Biochemist: The target is the head-tail adaptor from Sphingomonas: MSGGLAGTLRERVTVLRQGAERDALGGAAGDWVEVARVWAAPRPERSVASKDGAVRGALRWTVALRPCPVAVGDRLARGDGLLAVTAVERDPATPDRILVHAEEVA

The starting nanobody, numbered sequentially like the target, is: QVQLQESGGGLVQAGGSLRLSCAASERTLSSFVVGWFRQGPGKEREFAAAITAIDSYTYYADSVKGRFTISRDNDKNTVYLQMNSLKPDDTAVYYCAAREKYVGGDDYEPSDFDYWGQGTQVTVSS

Predicted complex (target, then binder):
């Protein structure tokens, strides 16, 4: 492994951001580019049952990362998949880590 | 397509410094991962340093950490490699390379990069 590991951050992830290019309909069409490659600890969240008891929606993850410029709308690439970032928490009390909430990309 | 031109190579004494430049034309480098690779005599091309798009995260081979610094100046469409405390083992042709699209994997391998400069020679005398 290049670089050091923090005690709990054991997986390398790549932060991807879609370029500003638009298609003919005005939708996002840019390539996904690498913004950062950082150590992380992804953890799947428990499914929350809906009102009828069925599990709905994409599997969600909470990902602890070393500080990096991740933003909502980015993706985290990991060994076997992609996670779409839905929220970023930057706690001043723990400046050496950030928490990212993400959903698996279908 | 982007075209890359390296400059700043030359002969330097051990312990000295050089700054390499990689200037781009036809497209901006701001959305590219840019890397420096080097090929010493009789050796395969190897990774030295890389800088990511946008907020400019940097990565270094273990052999150059603490001595080399990669940086980006988007106004000049140029990436630099500041090389300090040079050693004879740093003697190589240094290549600038760029890729825009993420291609997977954790490593910066030469085969992952689409655009290459012609290289600039760095010779470190003992």
């Amino acid at each position: 492994m290049s670089g050091g590991l923090a005690g709990t951050l054991r997986e390398r992830v790549t932060v991807l951001r879609q370029g500003a290019e638009r298609d003919a309909l005005g939708g996002a069409a840019g390539d996904w580019v690498e913004v950062a490659r950082v150590w992380a600890a992804p953890r799947p969240e428990r499914s929350v049952a809906s009102k009828d008891g069925a599990v709905r929606g994409a599997l969600r993850w909470t990902v602890a990362l070393r500080p990096c410029p991740v933003a909502v709308g980015d993706r985290l690439a990991r060994g076997d998949g992609l996670l779409a970032v839905t929220a970023v928490e930057r706690d001043p009390a723990t400046p050496d880590r950030i928490l990212v909430h993400a959903e698996e990309v279908a | 397509q982007v075209q890359l031109q390296e400059s700043g190579g030359g002969l330097v004494q051990a312990g000295g410094s050089l700054r390499l430049s990689c200037a781009a034309s036809e497209r901006t480098l701001s959305s590219f991962v840019v890397g420096w690779f080097r090929q010493g005599p009789g050796k395969e091309r190897e990774f030295a340093a890389a800088i990511t798009a946008i907020d400019s995260y940097t990565y270094y081979a273990d052999s150059v950490k603490g001595r080399f610094t990669i940086s980006r100046d988007n106004d000049k469409n140029t990436v630099y490699l500041q090389m300090n405390s040079l050693k004879p083992d740093d003697t190589a042709v240094y290549y600038c390379a760029a890729r825009e699209k993420y291609v997977g994997g954790d490593d910066y391998e030469p085969s992952d990069f689409d655009y290459w400069g012609q290289g600039t020679q760095v010779t470190v005398s003992s």

Structural biologist: All structures and binding effects here are computational predictions, with no experimental measurements behind them.

Biochemist: What do Asp106Leu and Asp107Ala, in the nanobody's CDR3, do to binding?

Structural biologist: Predicted binding weakens. Two negative charges give way to hydrophobic side chains, but neither sequence has a reliable pose, so contacts can't explain it. The starting nanobody remains the parent sequence.

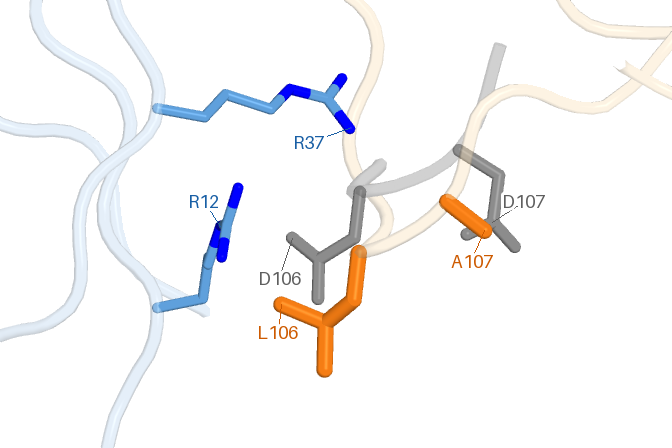
Asp106Leu and Asp107Ala with target Arg12 and Arg37; old side chains are gray, new ones orange and target residues blue. These views use one predicted model apiece and draw its polar contacts as dashes; the text follows the consensus of the predictions, so the two can differ.

Biochemist: Should I expect Ile54Gly, in CDR2, to leave binding intact?

Structural biologist: Yes, predicted binding is about the same. The whole side chain goes, but the pose is uncertain either way, so we learn little about its role. The change isn't kept.

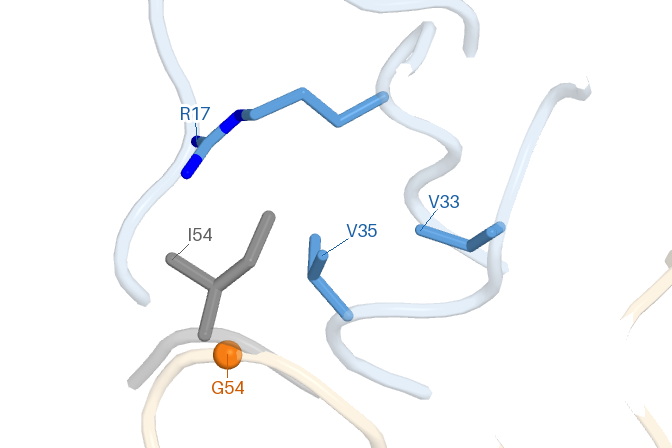
Ile54Gly with target Arg17, Val33 and Val35.

Biochemist: Does Tyr108Phe, in CDR3, hurt or help?

Structural biologist: It hurts in the prediction and is dropped. Only a hydroxyl is removed, so a polar group may be useful here, though no dependable pose shows a partner.

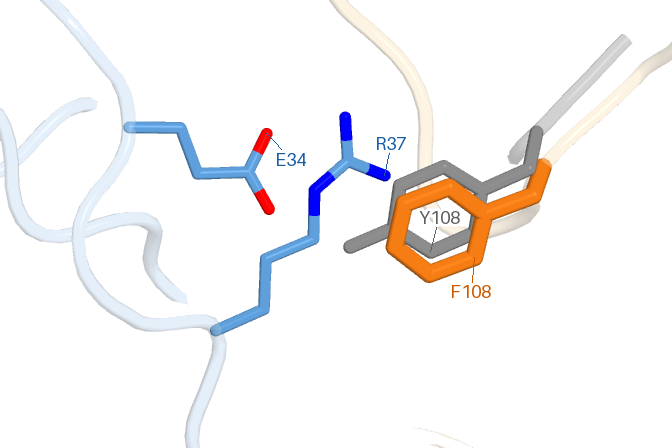
Tyr108Phe with target Glu34 and Arg37.

Biochemist: What follows from Tyr57Arg in CDR2 with Tyr102Arg in CDR3?

Structural biologist: Weaker predicted binding, so the parent sequence stays. Two aromatic rings become flexible positive side chains, but with the placement still uncertain I can't identify a cause.

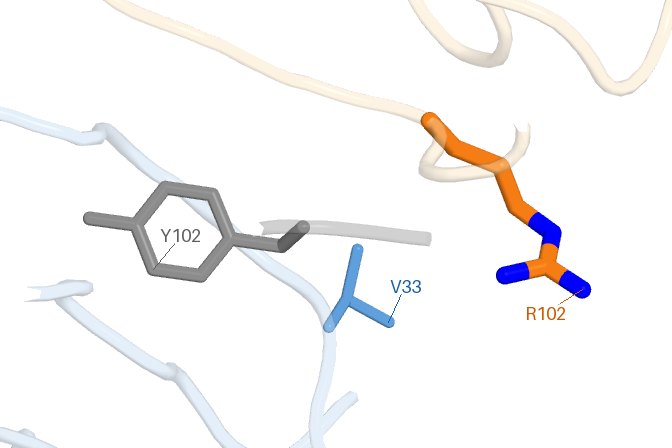
Tyr102Arg with target Val33, the old binder overlaid on the new pose.

Biochemist: Would Asp55Glu, in CDR2, alter binding?

Structural biologist: Yes, for the better, by prediction. A credible pose emerges, with Glu55 forming a salt bridge to target Arg17 and resting against target Pro69. The charge is unchanged, so the extra methylene probably supplies the necessary reach. This mutant becomes the parent sequence.

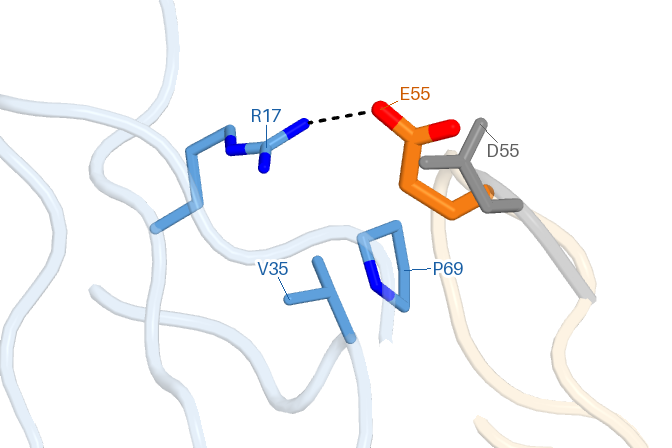
Asp55Glu with target Arg17, Val35 and Pro69.

Biochemist: Is Arg99Lys, in CDR3, a help or a hindrance?

Structural biologist: Neither, as modelled. Like arginine, lysine pairs with target Glu34 while sitting near the like charge of target Arg37. Either positive group seems to serve, and Arg99 stays.

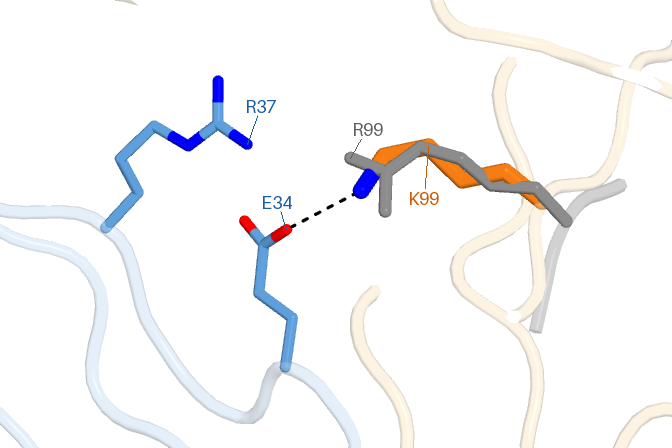
Arg99Lys with target Glu34 and Arg37.

Biochemist: What effect do Arg99Tyr and Tyr108Ile have?

Structural biologist: Predicted binding falls sharply, and the pose becomes unreliable. In the parent sequence, Arg99 forms its salt bridge, while Tyr108 hydrogen-bonds to target Glu34 and lies against both it and Arg37. Removing both partners of that carboxylate may be the trouble. Neither change is kept.

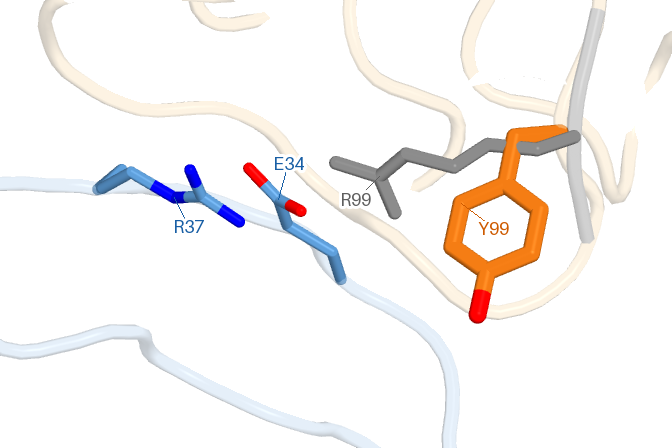
Arg99Tyr with target Glu34 and Arg37, overlaid on the earlier pose.

Biochemist: Should binding shift with Val33Thr in CDR1 and Thr52Tyr in CDR2?

Structural biologist: Yes, it is predicted to improve. The binder's Val33 merely touched target Glu34; threonine, similarly shaped, hydrogen-bonds to it. Tyr52 gives up threonine's bond to the backbone of target Val35, but extends the packing from Glu34 and Val35 to Ala36 and Arg37.

Elsewhere, binder Tyr108 gains a hydrogen bond to target Arg12, while Tyr57 and Tyr59 lose theirs to the target backbone, and Tyr59 leaves target Arg37. The credit can't be divided, and both changes carry forward.

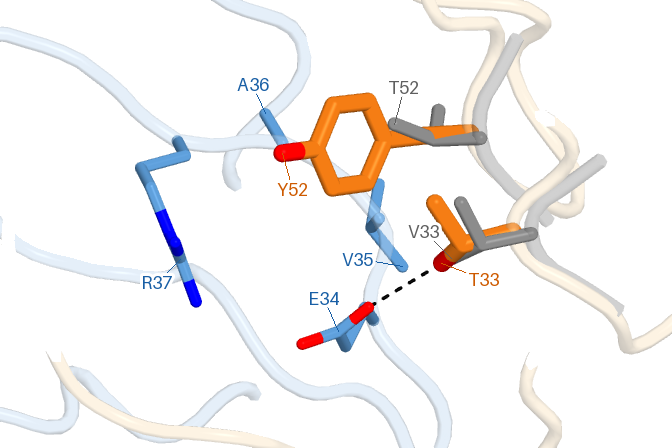
Thr52Tyr and Val33Thr with target Glu34 through Arg37.

Biochemist: Do Tyr52Phe and Tyr59Phe, both in CDR2, hurt or help?

Structural biologist: They hurt badly in the prediction and are discarded. Phe52 covers the same stretch, and Phe59 settles against target Arg12, which tyrosine only grazed. However, hydrogen bonds from binder Val103's backbone to target Arg37 and from Tyr108 to target Arg12 disappear. Losing the hydroxyls may shift CDR3, though the local contacts don't explain how.

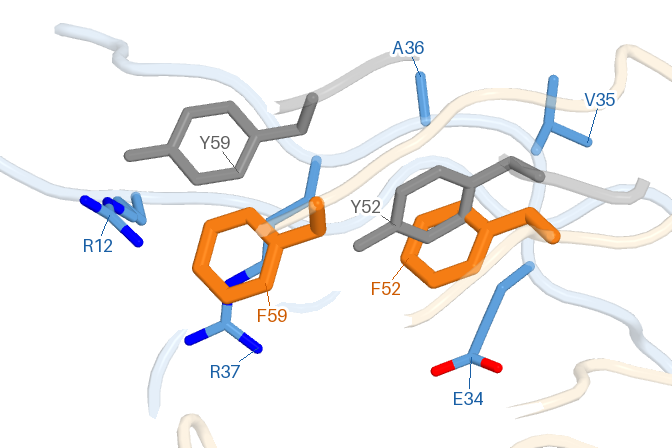
Tyr52Phe and Tyr59Phe with target Arg12 and Glu34 through Arg37.

Biochemist: What happens with Thr33Ser, Ile54Val and Tyr102Ile?

Structural biologist: Predicted binding is much weaker, with no trustworthy pose, so the parent sequence stands. Thr33 bonded to target Glu34, Ile54 nestled against target Arg17, Val33 and Val35, and Tyr102 covered target Thr14, Leu16 and Ala77. Every replacement is smaller, which suggests lost packing.

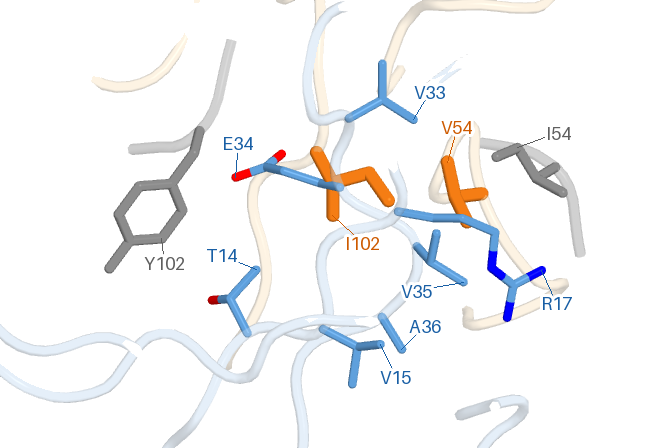
Tyr102Ile and Ile54Val with target Thr14, Arg17, Val33 and Val35, overlaid on the earlier pose.

Biochemist: Would Tyr52Ile, Tyr57Phe and Asp106Arg leave binding as it is?

Structural biologist: No, it is computed to be far worse, and the pose is doubtful. Tyr52 loses its broad ring, and Tyr57, which lay on target Ala36, Val38, Cys68 and Pro69, loses its hydroxyl. Asp106's backbone bonded to target Arg12, so arginine there might be repelled. None is kept.

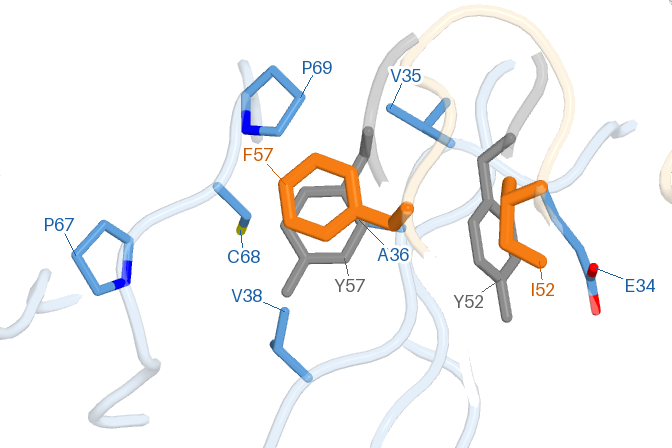
Tyr57Phe and Tyr52Ile with target Glu34, Ala36, Val38 and Pro69.

Biochemist: Are Ala53Gly, Tyr59Gly and Gly105Val helpful or harmful?

Structural biologist: Very harmful in the prediction, leaving no convincing pose, so we pass over them. Ala53 bonded backbone to backbone with target Glu34, Gly105's backbone bonded to target Arg37, and Tyr59 only brushed target Arg12. New glycines could loosen CDR2, while valine could crowd CDR3.

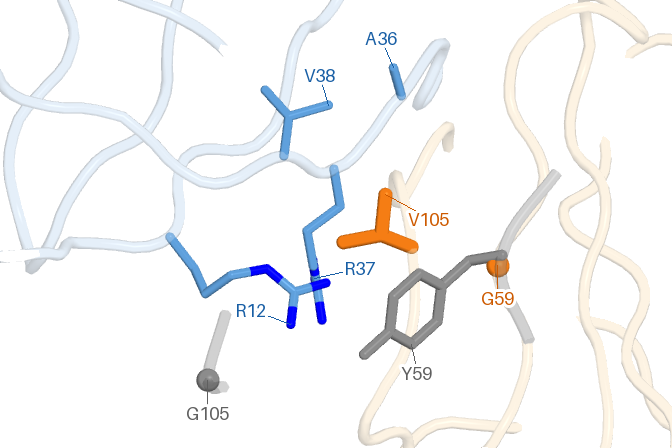
Gly105Val and Tyr59Gly with target Arg12 and Arg37, overlaid on the earlier pose.

Biochemist: How do Ala53Tyr, Ile54Asp and Val103His affect binding?

Structural biologist: Modelled binding drops steeply and the placement becomes uncertain. Ala53 and Val103 both held target Glu34 through their backbones, and Val103 also held target Arg37, so bulkier residues may prevent that close approach. Aspartate also puts charge into Ile54's largely hydrophobic contact. The parent sequence stays.

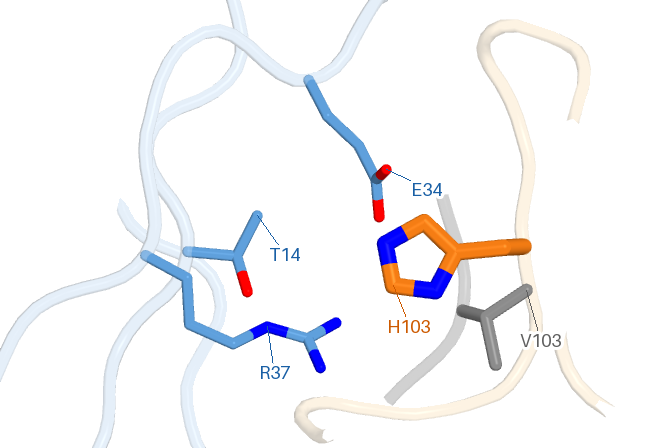
Val103His with target Thr14, Glu34 and Arg37, overlaid on the earlier pose.

Biochemist: Should I expect a difference from Ser31Thr, Glu100Gln and Tyr108Glu?

Structural biologist: Yes, stronger predicted binding, and this becomes the parent sequence. Glu108 trades tyrosine's hydrogen bond to target Arg12 for a salt bridge with target Arg37. Also in CDR3, Glu100 sat near the like charge of target Asp31, whereas neutral glutamine just skims target Trp32 and Val33. In CDR1, position 31 hardly meets target Val33 either way. Better charge matching is a plausible reason, though no change is isolated.

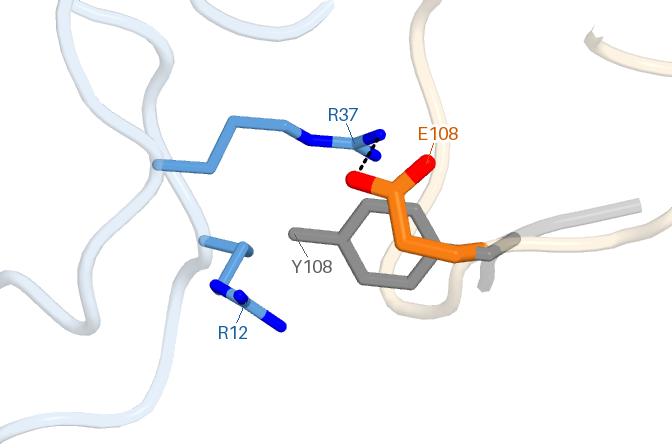
Tyr108Glu with target Arg12 and Arg37.

Biochemist: Do Thr31Phe, Thr33Lys and Glu55Phe help or hurt?

Structural biologist: They hurt greatly, by prediction, and no secure pose remains. Thr31 made little contact, but phenylalanine can't reproduce Glu55's salt bridge to target Arg17. Lysine, despite its complementary charge, may be too long to replace Thr33 beside target Glu34. All are dropped.

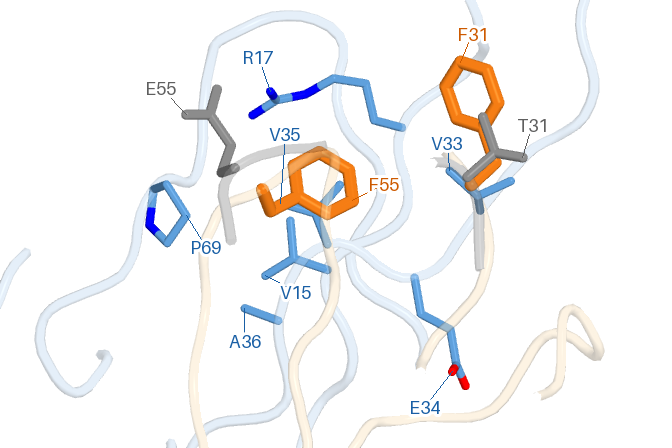
Glu55Phe and Thr31Phe with target Arg17, Val33 and Pro69, overlaid on the earlier pose.

Biochemist: What comes of Ile54Trp with Tyr102Ile?

Structural biologist: Much weaker predicted binding and an unreliable pose, so neither stays. Tryptophan may not fit where Ile54 meets target Arg17 and Val33. Tyr102Ile again removes the ring from target Thr14, Leu16 and Ala77, making it a suspect, though it never appears alone.

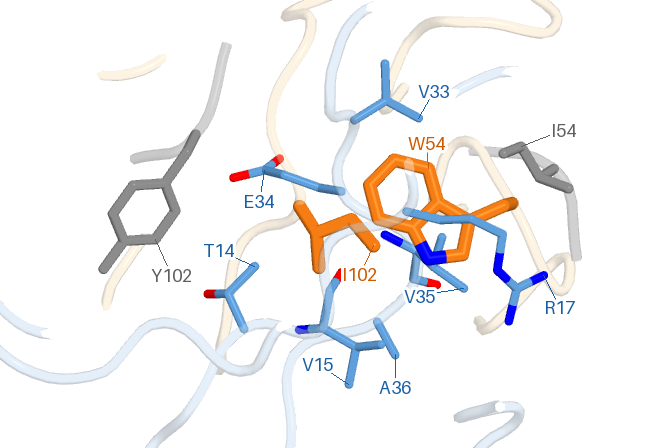
Tyr102Ile and Ile54Trp with target Thr14, Arg17 and Val33, overlaid on the earlier pose.

Biochemist: Would binding hold steady with Tyr52Thr and Ile54Tyr?

Structural biologist: No, the predicted loss is large, and the parent sequence stands. Thr52 regains its bond to target Val35's backbone but lets go of Ala36 and Arg37. Tyr54 touches target Val33 and Val35 while leaving Arg17. Binder Thr33 and Ala53 lose their bonds to target Glu34, and Glu108 approaches that like charge. New hydrogen bonds from binder Tyr59 and Asp106 apparently can't compensate.

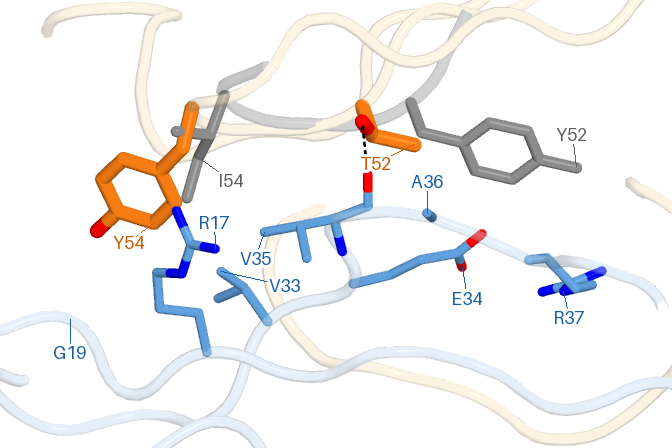
Tyr52Thr and Ile54Tyr with target Arg17 and Val33 through Arg37.

Biochemist: Do Tyr52Asp, Glu55Asn and Asp106Val work for or against binding?

Structural biologist: Strongly against, as computed, with the pose again in doubt. Asp52 replaces a packing ring with negative charge near target Glu34, and Asn55 is too neutral for a salt bridge with target Arg17. Valine might also disturb Asp106's backbone bond to target Arg12. None carries forward.

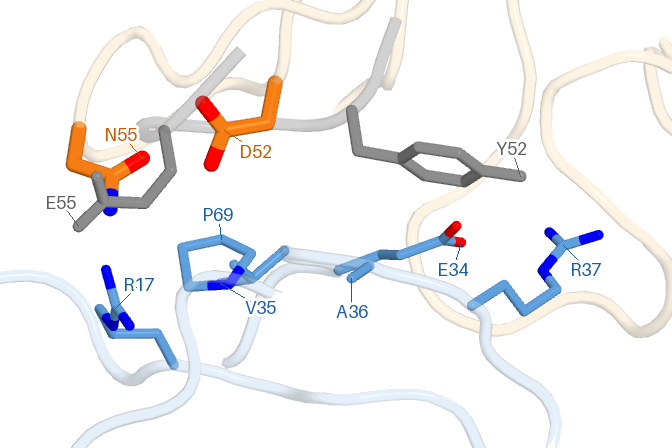
Tyr52Asp and Glu55Asn with target Arg17, Glu34 and Pro69.

Biochemist: What is the consequence of Tyr52Met, Tyr57Asp and Tyr59Asp?

Structural biologist: Predicted binding is far weaker, so these are dropped. Met52 touches the same target residues as tyrosine, and Asp59 turns packing on target Arg12 into a salt bridge. Asp57, however, keeps only target Ala36 and Pro69, losing Val38 and Cys68. Poorer coverage of that hydrophobic patch may outweigh the new ion pair.

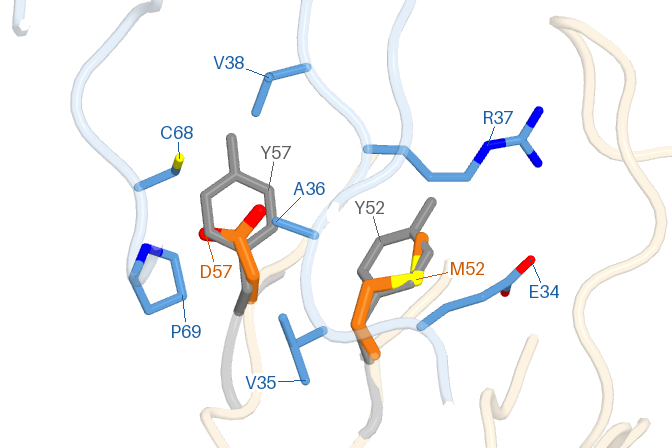
Tyr57Asp and Tyr52Met with target Glu34 through Val38, Cys68 and Pro69.

Biochemist: Which design is best overall?

Structural biologist: The one carrying Ser31Thr, Val33Thr, Thr52Tyr, Asp55Glu, Glu100Gln and Tyr108Glu. It is predicted to bind far better than the start, with a confidently modelled interface: QVQLQESGGGLVQAGGSLRLSCAASERTLSTFTVGWFRQGPGKEREFAAAIYAIESYTYYADSVKGRFTISRDNDKNTVYLQMNSLKPDDTAVYYCAARQKYVGGDDEEPSDFDYWGQGTQVTVSS

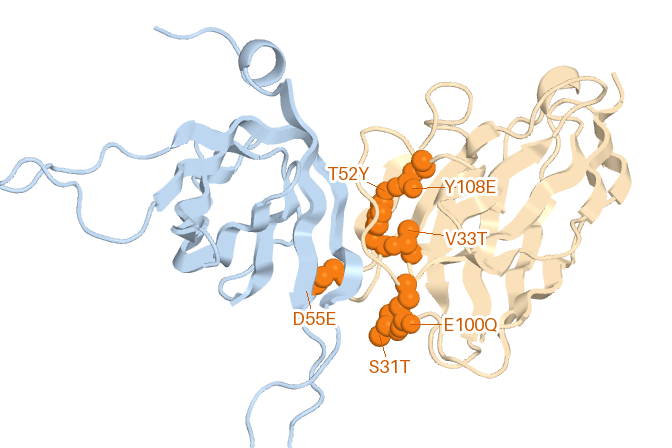
The final complex, with the target pale blue, the binder pale orange and side chains that differ from the start as orange spheres.

Biochemist: So what does this target want from a binder?

Structural biologist: The predictions favor a grip on the target strand from Val33 to Val38. Target Glu34 takes a small hydrogen-bonding side chain at binder position 33 and a positive one at 99. Target Arg17 and Arg37 suit glutamates at 55 and 108, while neutral Gln100 avoids repelling target Asp31.

Packing comes from binder Tyr52 along the strand, Ile54 by target Val33, Tyr57 by target Val38 and Pro69, Tyr59 by target Arg12, and Tyr102 over target Thr14, Leu16 and Ala77. Binder Ala53, Val103, Gly105 and Asp106 supply backbone hydrogen bonds and probably need to stay compact.

The predictions disfavor stripping those tyrosines of rings or hydroxyls, crowding the backbone contacts, and removing the salt bridges. Most of that evidence comes from combined changes, so it is firmer for the pattern than for any single position.